# Nanobody replacements against the thioesterase PaaI

The target is hydroxyphenylacetyl-CoA thioesterase PaaI from Gammaproteobacteria.

Target sequence: MDTEALYKSDPALKILGIQLISIGSGRAEMTMTVTPEMNNAYGICHGGYIFTLADSAFAYACNSYDFDAVAQTCTIDYMRPGKTGSLLTAVAEQKSQGRLTGLYDITISDEDQKIIAFFRGKSFRV

Starting nanobody, numbered sequentially along the chain: EVQLVESGGGVVQPGGSLRLSCVASRIISSLNQMAWYRQTPGNQRDWLATIISDGRTIYADSVKGRFTVSRDNAKNTVYLQMNSLRPEDTALYYCRDLPRRYWGQGTLVTVSS

Co-folded model of the target and the binder:
Amino acid sequence: MDTEALYKSDPALKILGIQLISIGSGRAEMTMTVTPEMNNAYGICHGGYIFTLADSAFAYACNSYDFDAVAQTCTIDYMRPGKTGSLLTAVAEQKSQGRLTGLYDITISDEDQKIIAFFRGKSFRV
Amino acid sequence: EVQLVESGGGVVQPGGSLRLSCVASRIISSLNQMAWYRQTPGNQRDWLATIISDGRTIYADSVKGRFTVSRDNAKNTVYLQMNSLRPEDTALYYCRDLPRRYWGQGTLVTVSS
């Protein structure tokens, strides 16, 4: 997968301001600043936006090889709120790769390195 | 040496204004995501404002409408314009480079009559 071309044409990333920091060998690092438009009624980042950041890092990590993969199963555990103005960092790392399926862990942290969420993705090779 | 240096703090009366500056080392090639915080004794640092790579600005409710963050990339500097200052704005003010997690040394603002 040509990940630079994919990143340039990804409209969801542009809308959310998700930036690709590094990618390769089943790893991806991506960031997102929490904007007020992402807040829920309590003034913290909606979990769906945190999920999208993690899912993006997962997608880029599993497509960092010379084969294509799609998401099969994704789960997320929210640990701490994403605060307005914070820079959230998602780091995806491959944990296992079989012939058709891969397993990835994604950790989301803030600028103080506090854990915001843990995400696990199961990829399926296409 | 990579560093951030704040300046512009001082003593001001309630209702007054100050402009803080945060000069980044030339080694810092971009001011993509910069933030301002303040701290009173015995408390954690409170986030005030963030400016992001596309120039958008984000403010804490406590300062929205009174404080404005801006940057001058040619001078490698971020500013915090503080208007309508109140005694509760008395604090040590810090700038921060969010991606690199680097803090400045702080500049003291005192608002008193």

Nothing here is measured in an assay: all structures and effects on binding are model predictions.

## S53->G + I58->V

In the binder's CDR2, S53 hydrogen-bonds to target Q19, and I58 rests against target T35 and P36. The mutant scores far below the starting design, which remains the baseline. The model cannot place it reliably. Both side chains shrink, which may leave too little contact in this sequence background.

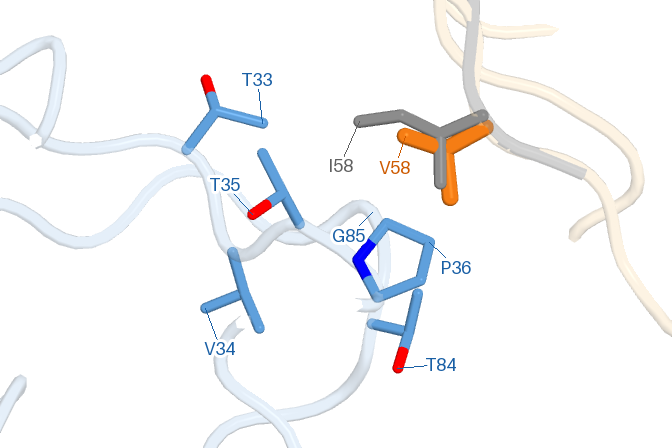
I58->V near target T35 and P36, with the old side chain gray, the new one orange and target residues blue. The close-ups each come from a single predicted structure, whose polar contacts are dashed; some don't hold up in repeat predictions, and the text doesn't count them.

## I58->L + R101->K

Binder I58 lies on target T35 and P36, while R101 in CDR3 leans on target Q113. This pair is predicted to be very damaging. No dependable binding pose emerges. Hydrophobicity and charge are conserved, so side-chain shape may matter at one or both positions.

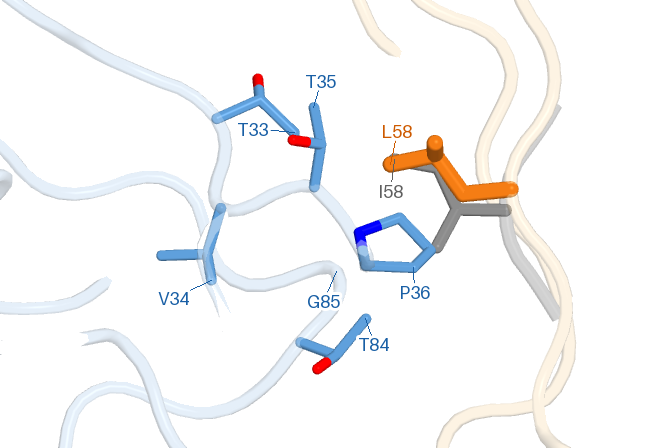
I58->L beside target T35, P36 and T84.

## Q33->D + R96->K

Binder Q33 in CDR1 hydrogen-bonds to target T33 and touches target L87. R96 in CDR3 lies against target E111, hydrogen-bonds to its backbone and forms a salt bridge with target D112. The mutant is expected to be a much weaker binder. Its placement is uncertain, but the shorter side chains may fail to reach these partners.

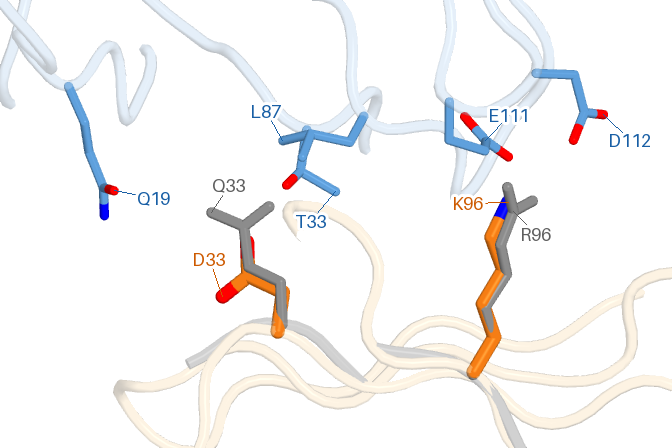
Q33->D + R96->K overlaid on the baseline pose, with target T33, L87, E111 and D112.

## T50->I + R56->N

In CDR2, T50 hydrogen-bonds to the backbone of target G85, and R56 pairs with the charge of target E37. By the score, the mutant is far inferior. It has no clear pose. Isoleucine may crowd the target backbone, or asparagine may lack the reach and charge that arginine provides.

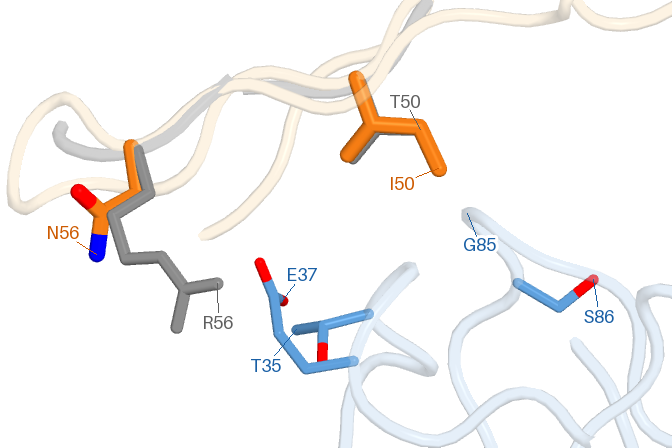
T50->I + R56->N overlaid on the baseline pose, with target E37 and G85.

## T50->A + P99->M

Binder T50 offers its hydroxyl to the backbone of target G85, and P99 in CDR3 sits against target L87. The mutant scores above the baseline, and both replacements are carried forward.

A50 makes no lasting target contact, so its predecessor's hydrogen bond appears dispensable here. M99 keeps the contact with target L87, and a flexible, nonpolar methionine may fit that leucine more closely than proline does, though neither replacement is tested alone. In this new baseline, binder R56 no longer pairs with target E37, and binder S53 rests on target Q19 without a hydrogen bond.

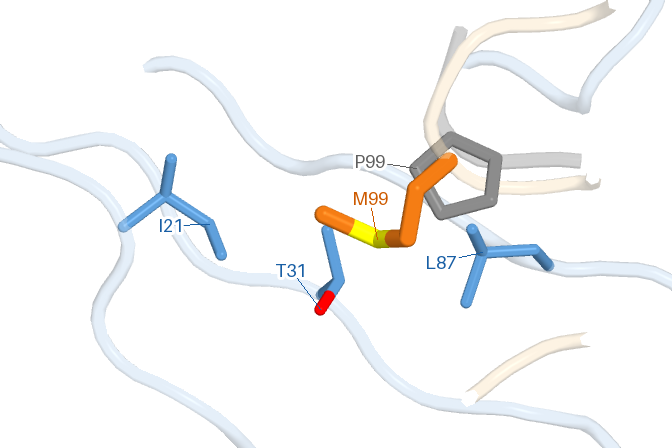
P99->M with target I21, T31 and L87.

## I58->E + L98->F + R101->H

Binder I58 contacts target T35 and P36. In CDR3, L98 lies on target L87 and E111, and R101 on target E111 and Q113. The combination is predicted to be very harmful. With no reliable pose, possible causes include a charge at a largely nonpolar contact, a bulky ring at 98, and reduced positive charge near target E111.

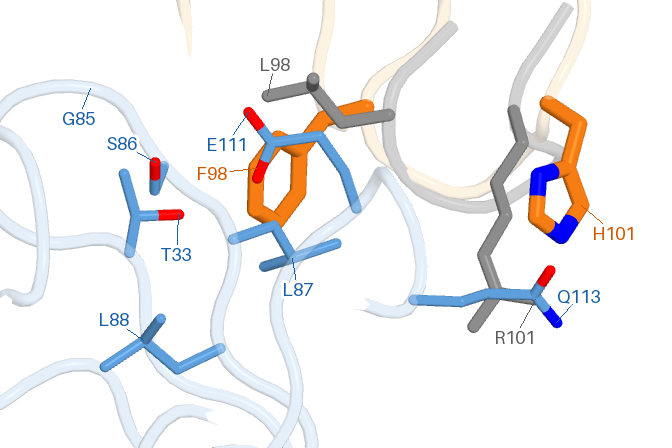
L98->F + R101->H overlaid on the baseline pose, with target L87, E111 and Q113.

## I52->P + R56->T + I58->L

Within CDR2, I52 sits on target T33, R56 grazes target I15, and I58 meets target T35 and P36. This mutant scores far below the baseline. The model does not settle on a complex. Proline restricts the backbone and removes an amide hydrogen, so it could distort CDR2, but its effect cannot be separated from the others.

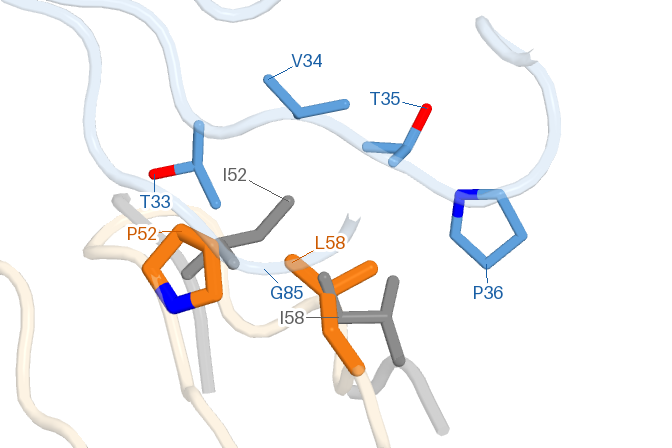
I52->P + I58->L near target T33, T35 and P36.

## I52->L + R56->G

Binder I52 presses against target T33, while binder R56 only brushes target I15. A much weaker binder is expected. Its contacts cannot be assigned with confidence. Losing isoleucine's branch next to the backbone and adding a flexible glycine may unsettle the shape of CDR2.

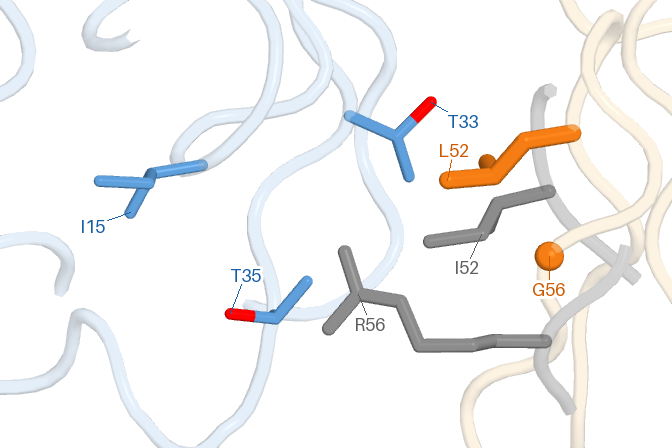
I52->L + R56->G with target I15, T33 and T35.

## I52->V + S53->D + I58->V

Binder I52 touches target T33, binder S53 target Q19, and binder I58 target T35 and P36. The mutant is far inferior by the score. Its pose is unresolved. Each valine removes a carbon from a packing side chain, and aspartate adds a charge that may be costly to shield from water.

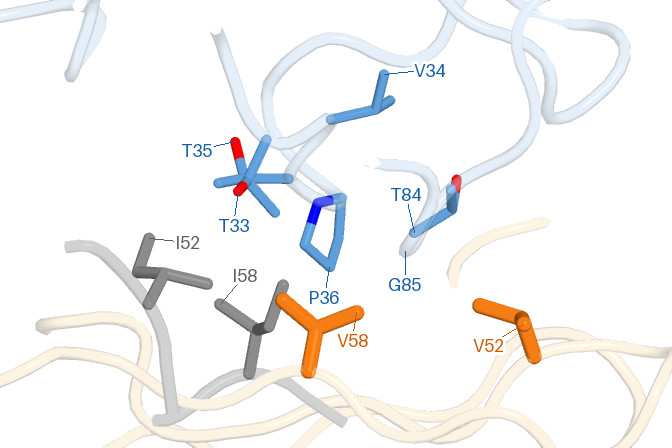
I52->V + I58->V beside target T33, T35 and P36.

## I52->L + S53->D

The CDR2 neighbours I52 and S53 rest on target strand residues T33 and Q19, respectively. Replacing them this way is predicted to be highly damaging. L52 still contacts target T33, but D53 hardly reaches target Q19, and binder R101 loses its contact with target Q113. That loss in CDR3 suggests that a poor fit in CDR2 shifts the nanobody as a whole.

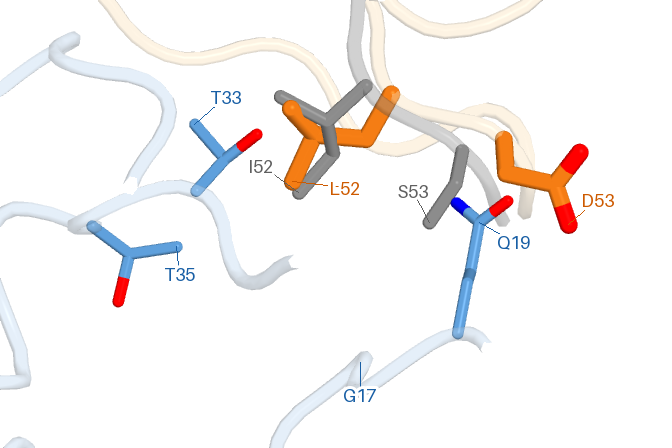
I52->L + S53->D with target G17, Q19 and T33.

## S53->G + R56->N + L98->P

On the binder, S53 meets target Q19, R56 skims target I15, and L98 covers target L87 and E111. The result scores far below the baseline. No trustworthy pose is found. Proline could bend CDR3 and give up leucine's packing, and the CDR2 replacements may also contribute.

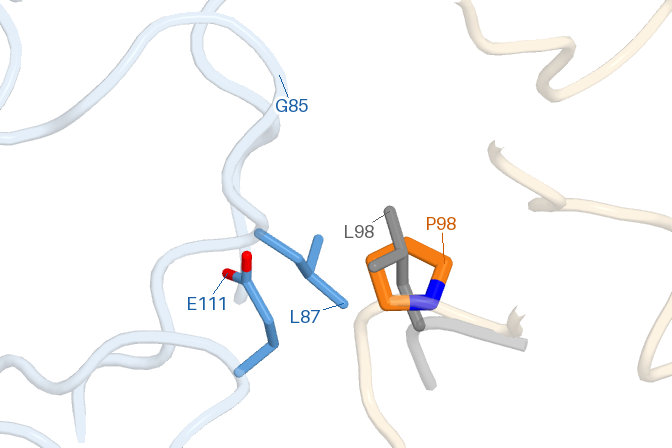
L98->P overlaid on the baseline pose, with target G85, L87 and E111.

## S53->G + I58->V + L98->M

On the binder, S53 contacts target Q19, I58 lies on target T35 and P36, and L98 on target L87 and E111. The mutant is superior by the score and becomes the baseline, adding these replacements to A50 and M99.

G53 only grazes target Q19, V58 keeps target T35, and M98 retains both of leucine's partners. Elsewhere, framework W47 gains contact with target P36, and binder R56 now hydrogen-bonds to the backbone of target K14 and I15. Smaller CDR2 side chains may let the loop reseat while methionine adapts to the shift. Yet S53->G + I58->V scores far below the baseline when made in the starting design, so the pair seems to depend on M98, on A50 and M99, or on some combination of them.

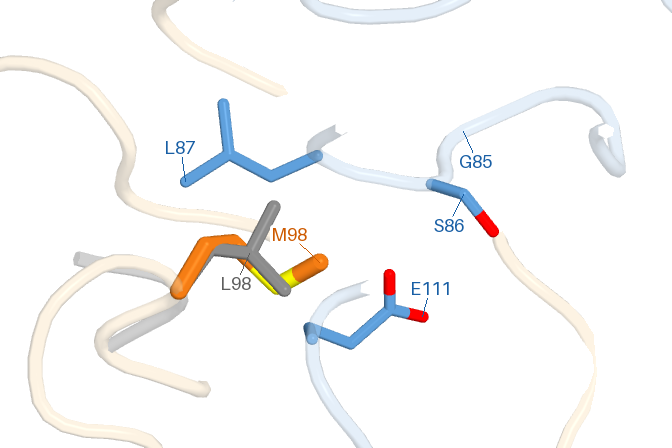
L98->M beside target G85, L87 and E111.

## G53->D + R96->I + R101->E

Binder G53 lies just within reach of target Q19. In CDR3, R96 now forms salt bridges with target E111 and D112, and R101 rests on target E111 and Q113. The mutant is expected to bind much more weakly. It cannot be positioned reliably. Removing both arginines and adding glutamate probably turns attraction to this acidic target loop into repulsion.

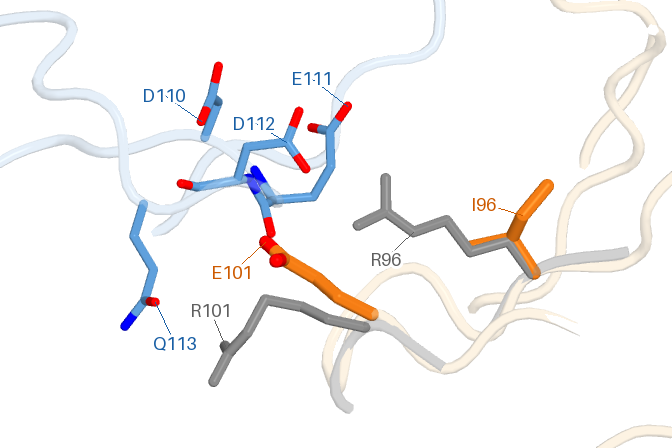
R96->I + R101->E overlaid on the baseline pose, with target D110, E111, D112 and Q113.

## D54->E + R56->I + R96->Y

In CDR2, D54 lightly touches target K14, G17 and Q19, and R56 hydrogen-bonds to the backbone of target K14 and I15. Binder R96 bridges target E111 and D112. These replacements are predicted to be severely harmful. The pose is uncertain, but isoleucine's side chain cannot donate hydrogen bonds and tyrosine has no positive charge, so both arginine anchors are probably lost.

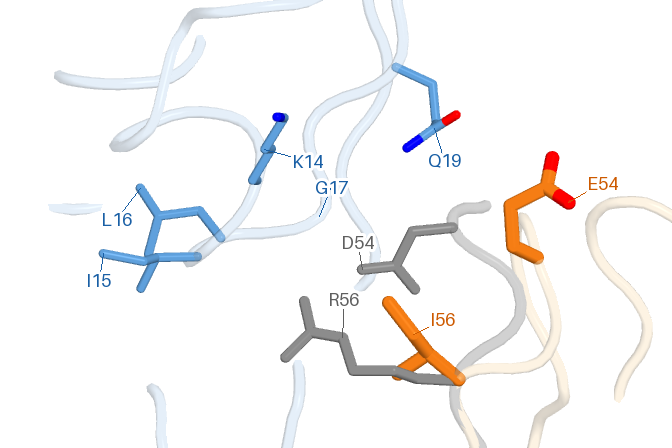
D54->E + R56->I overlaid on the baseline pose, with target K14, I15, G17 and Q19.

## I52->Y + G53->E + R96->K

On the binder, I52 sits against target T33, G53 brushes target Q19, and R96 pairs with target E111 and D112. By the score, this mutant is greatly inferior. The model offers no convincing complex. Larger side chains may overcrowd CDR2, and lysine may not span both target carboxylates.

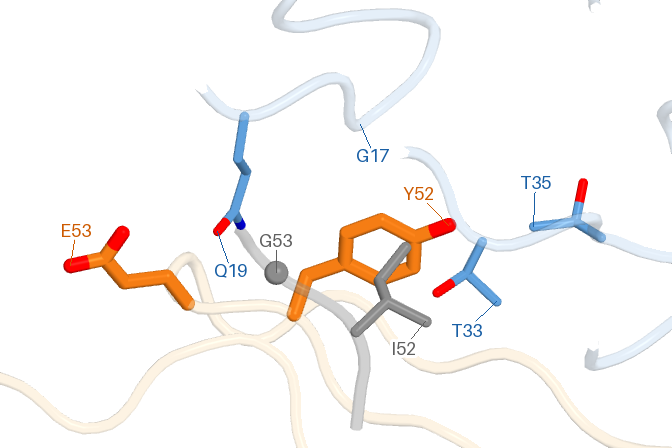
I52->Y + G53->E near target Q19, T33 and T35.

## I52->S + D54->G + M98->R

Binder I52 contacts target T33, binder D54 skims target K14, G17 and Q19, and binder M98 lies across target L87 and E111. The mutant scores far below the baseline. Its binding mode is unclear. Serine offers little nonpolar surface, and although arginine might pair with target E111, its charge may sit poorly beside target L87.

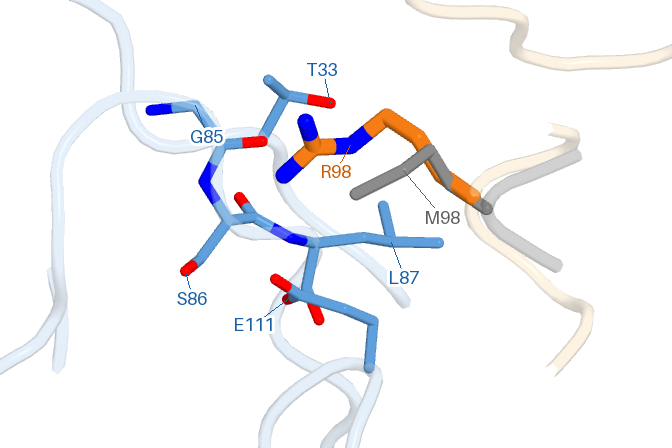
M98->R overlaid on the baseline pose, with target T33, L87 and E111.

## G53->T + R96->K

Binder G53 makes marginal contact with target Q19, and binder R96 forms salt bridges to target E111 and D112. The pair is predicted to be very damaging. T53 both rests on and hydrogen-bonds to target Q19, whereas K96 scarcely reaches either acid. The lost salt bridges probably outweigh the new contact, suggesting that position 96 needs arginine's length and broad guanidinium group as well as its charge.

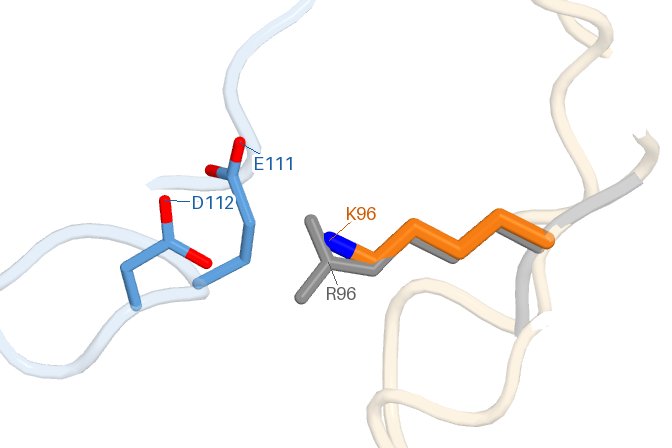
R96->K with target E111 and D112.

## The resulting design

The best design carries T50->A + S53->G + I58->V + L98->M + P99->M. It scores far above the start, and its interface is predicted with moderate confidence.

Final sequence: EVQLVESGGGVVQPGGSLRLSCVASRIISSLNQMAWYRQTPGNQRDWLAAIIGDGRTVYADSVKGRFTVSRDNAKNTVYLQMNSLRPEDTALYYCRDMMRRYWGQGTLVTVSS

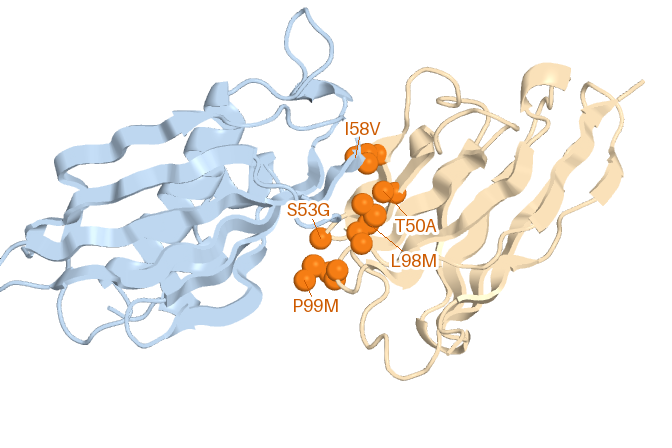
The whole final complex, with the target pale blue, the binder pale orange and side chains that differ from the start as orange spheres.

## What this target wants from a binder

The predictions favor arginine at binder 96, forming salt bridges with target E111 and D112, and at 101, lying on target E111 and Q113. They also favor arginine at 56, reaching the backbone of target K14 and I15. Around target L87 they favor flexible, nonpolar methionines at binder 98 and 99, together with binder Q33, which also hydrogen-bonds to target T33.

In CDR2, the preferred arrangement keeps I52 on target T33 and has small side chains at 50, 53 and 58, with G53 and V58 favored only alongside A50 and the methionines. The framework contributes W47 against target P36, T84 and G85, and K64 in a salt bridge with target E37.

The predictions argue against replacing I52 or these arginines, even conservatively. They also disfavor acidic residues at binder 33, 53, 58 or 101, isoleucine at 50, and phenylalanine, proline or arginine at 98. Every mutant combines several replacements, so each preference at a single position remains an inference.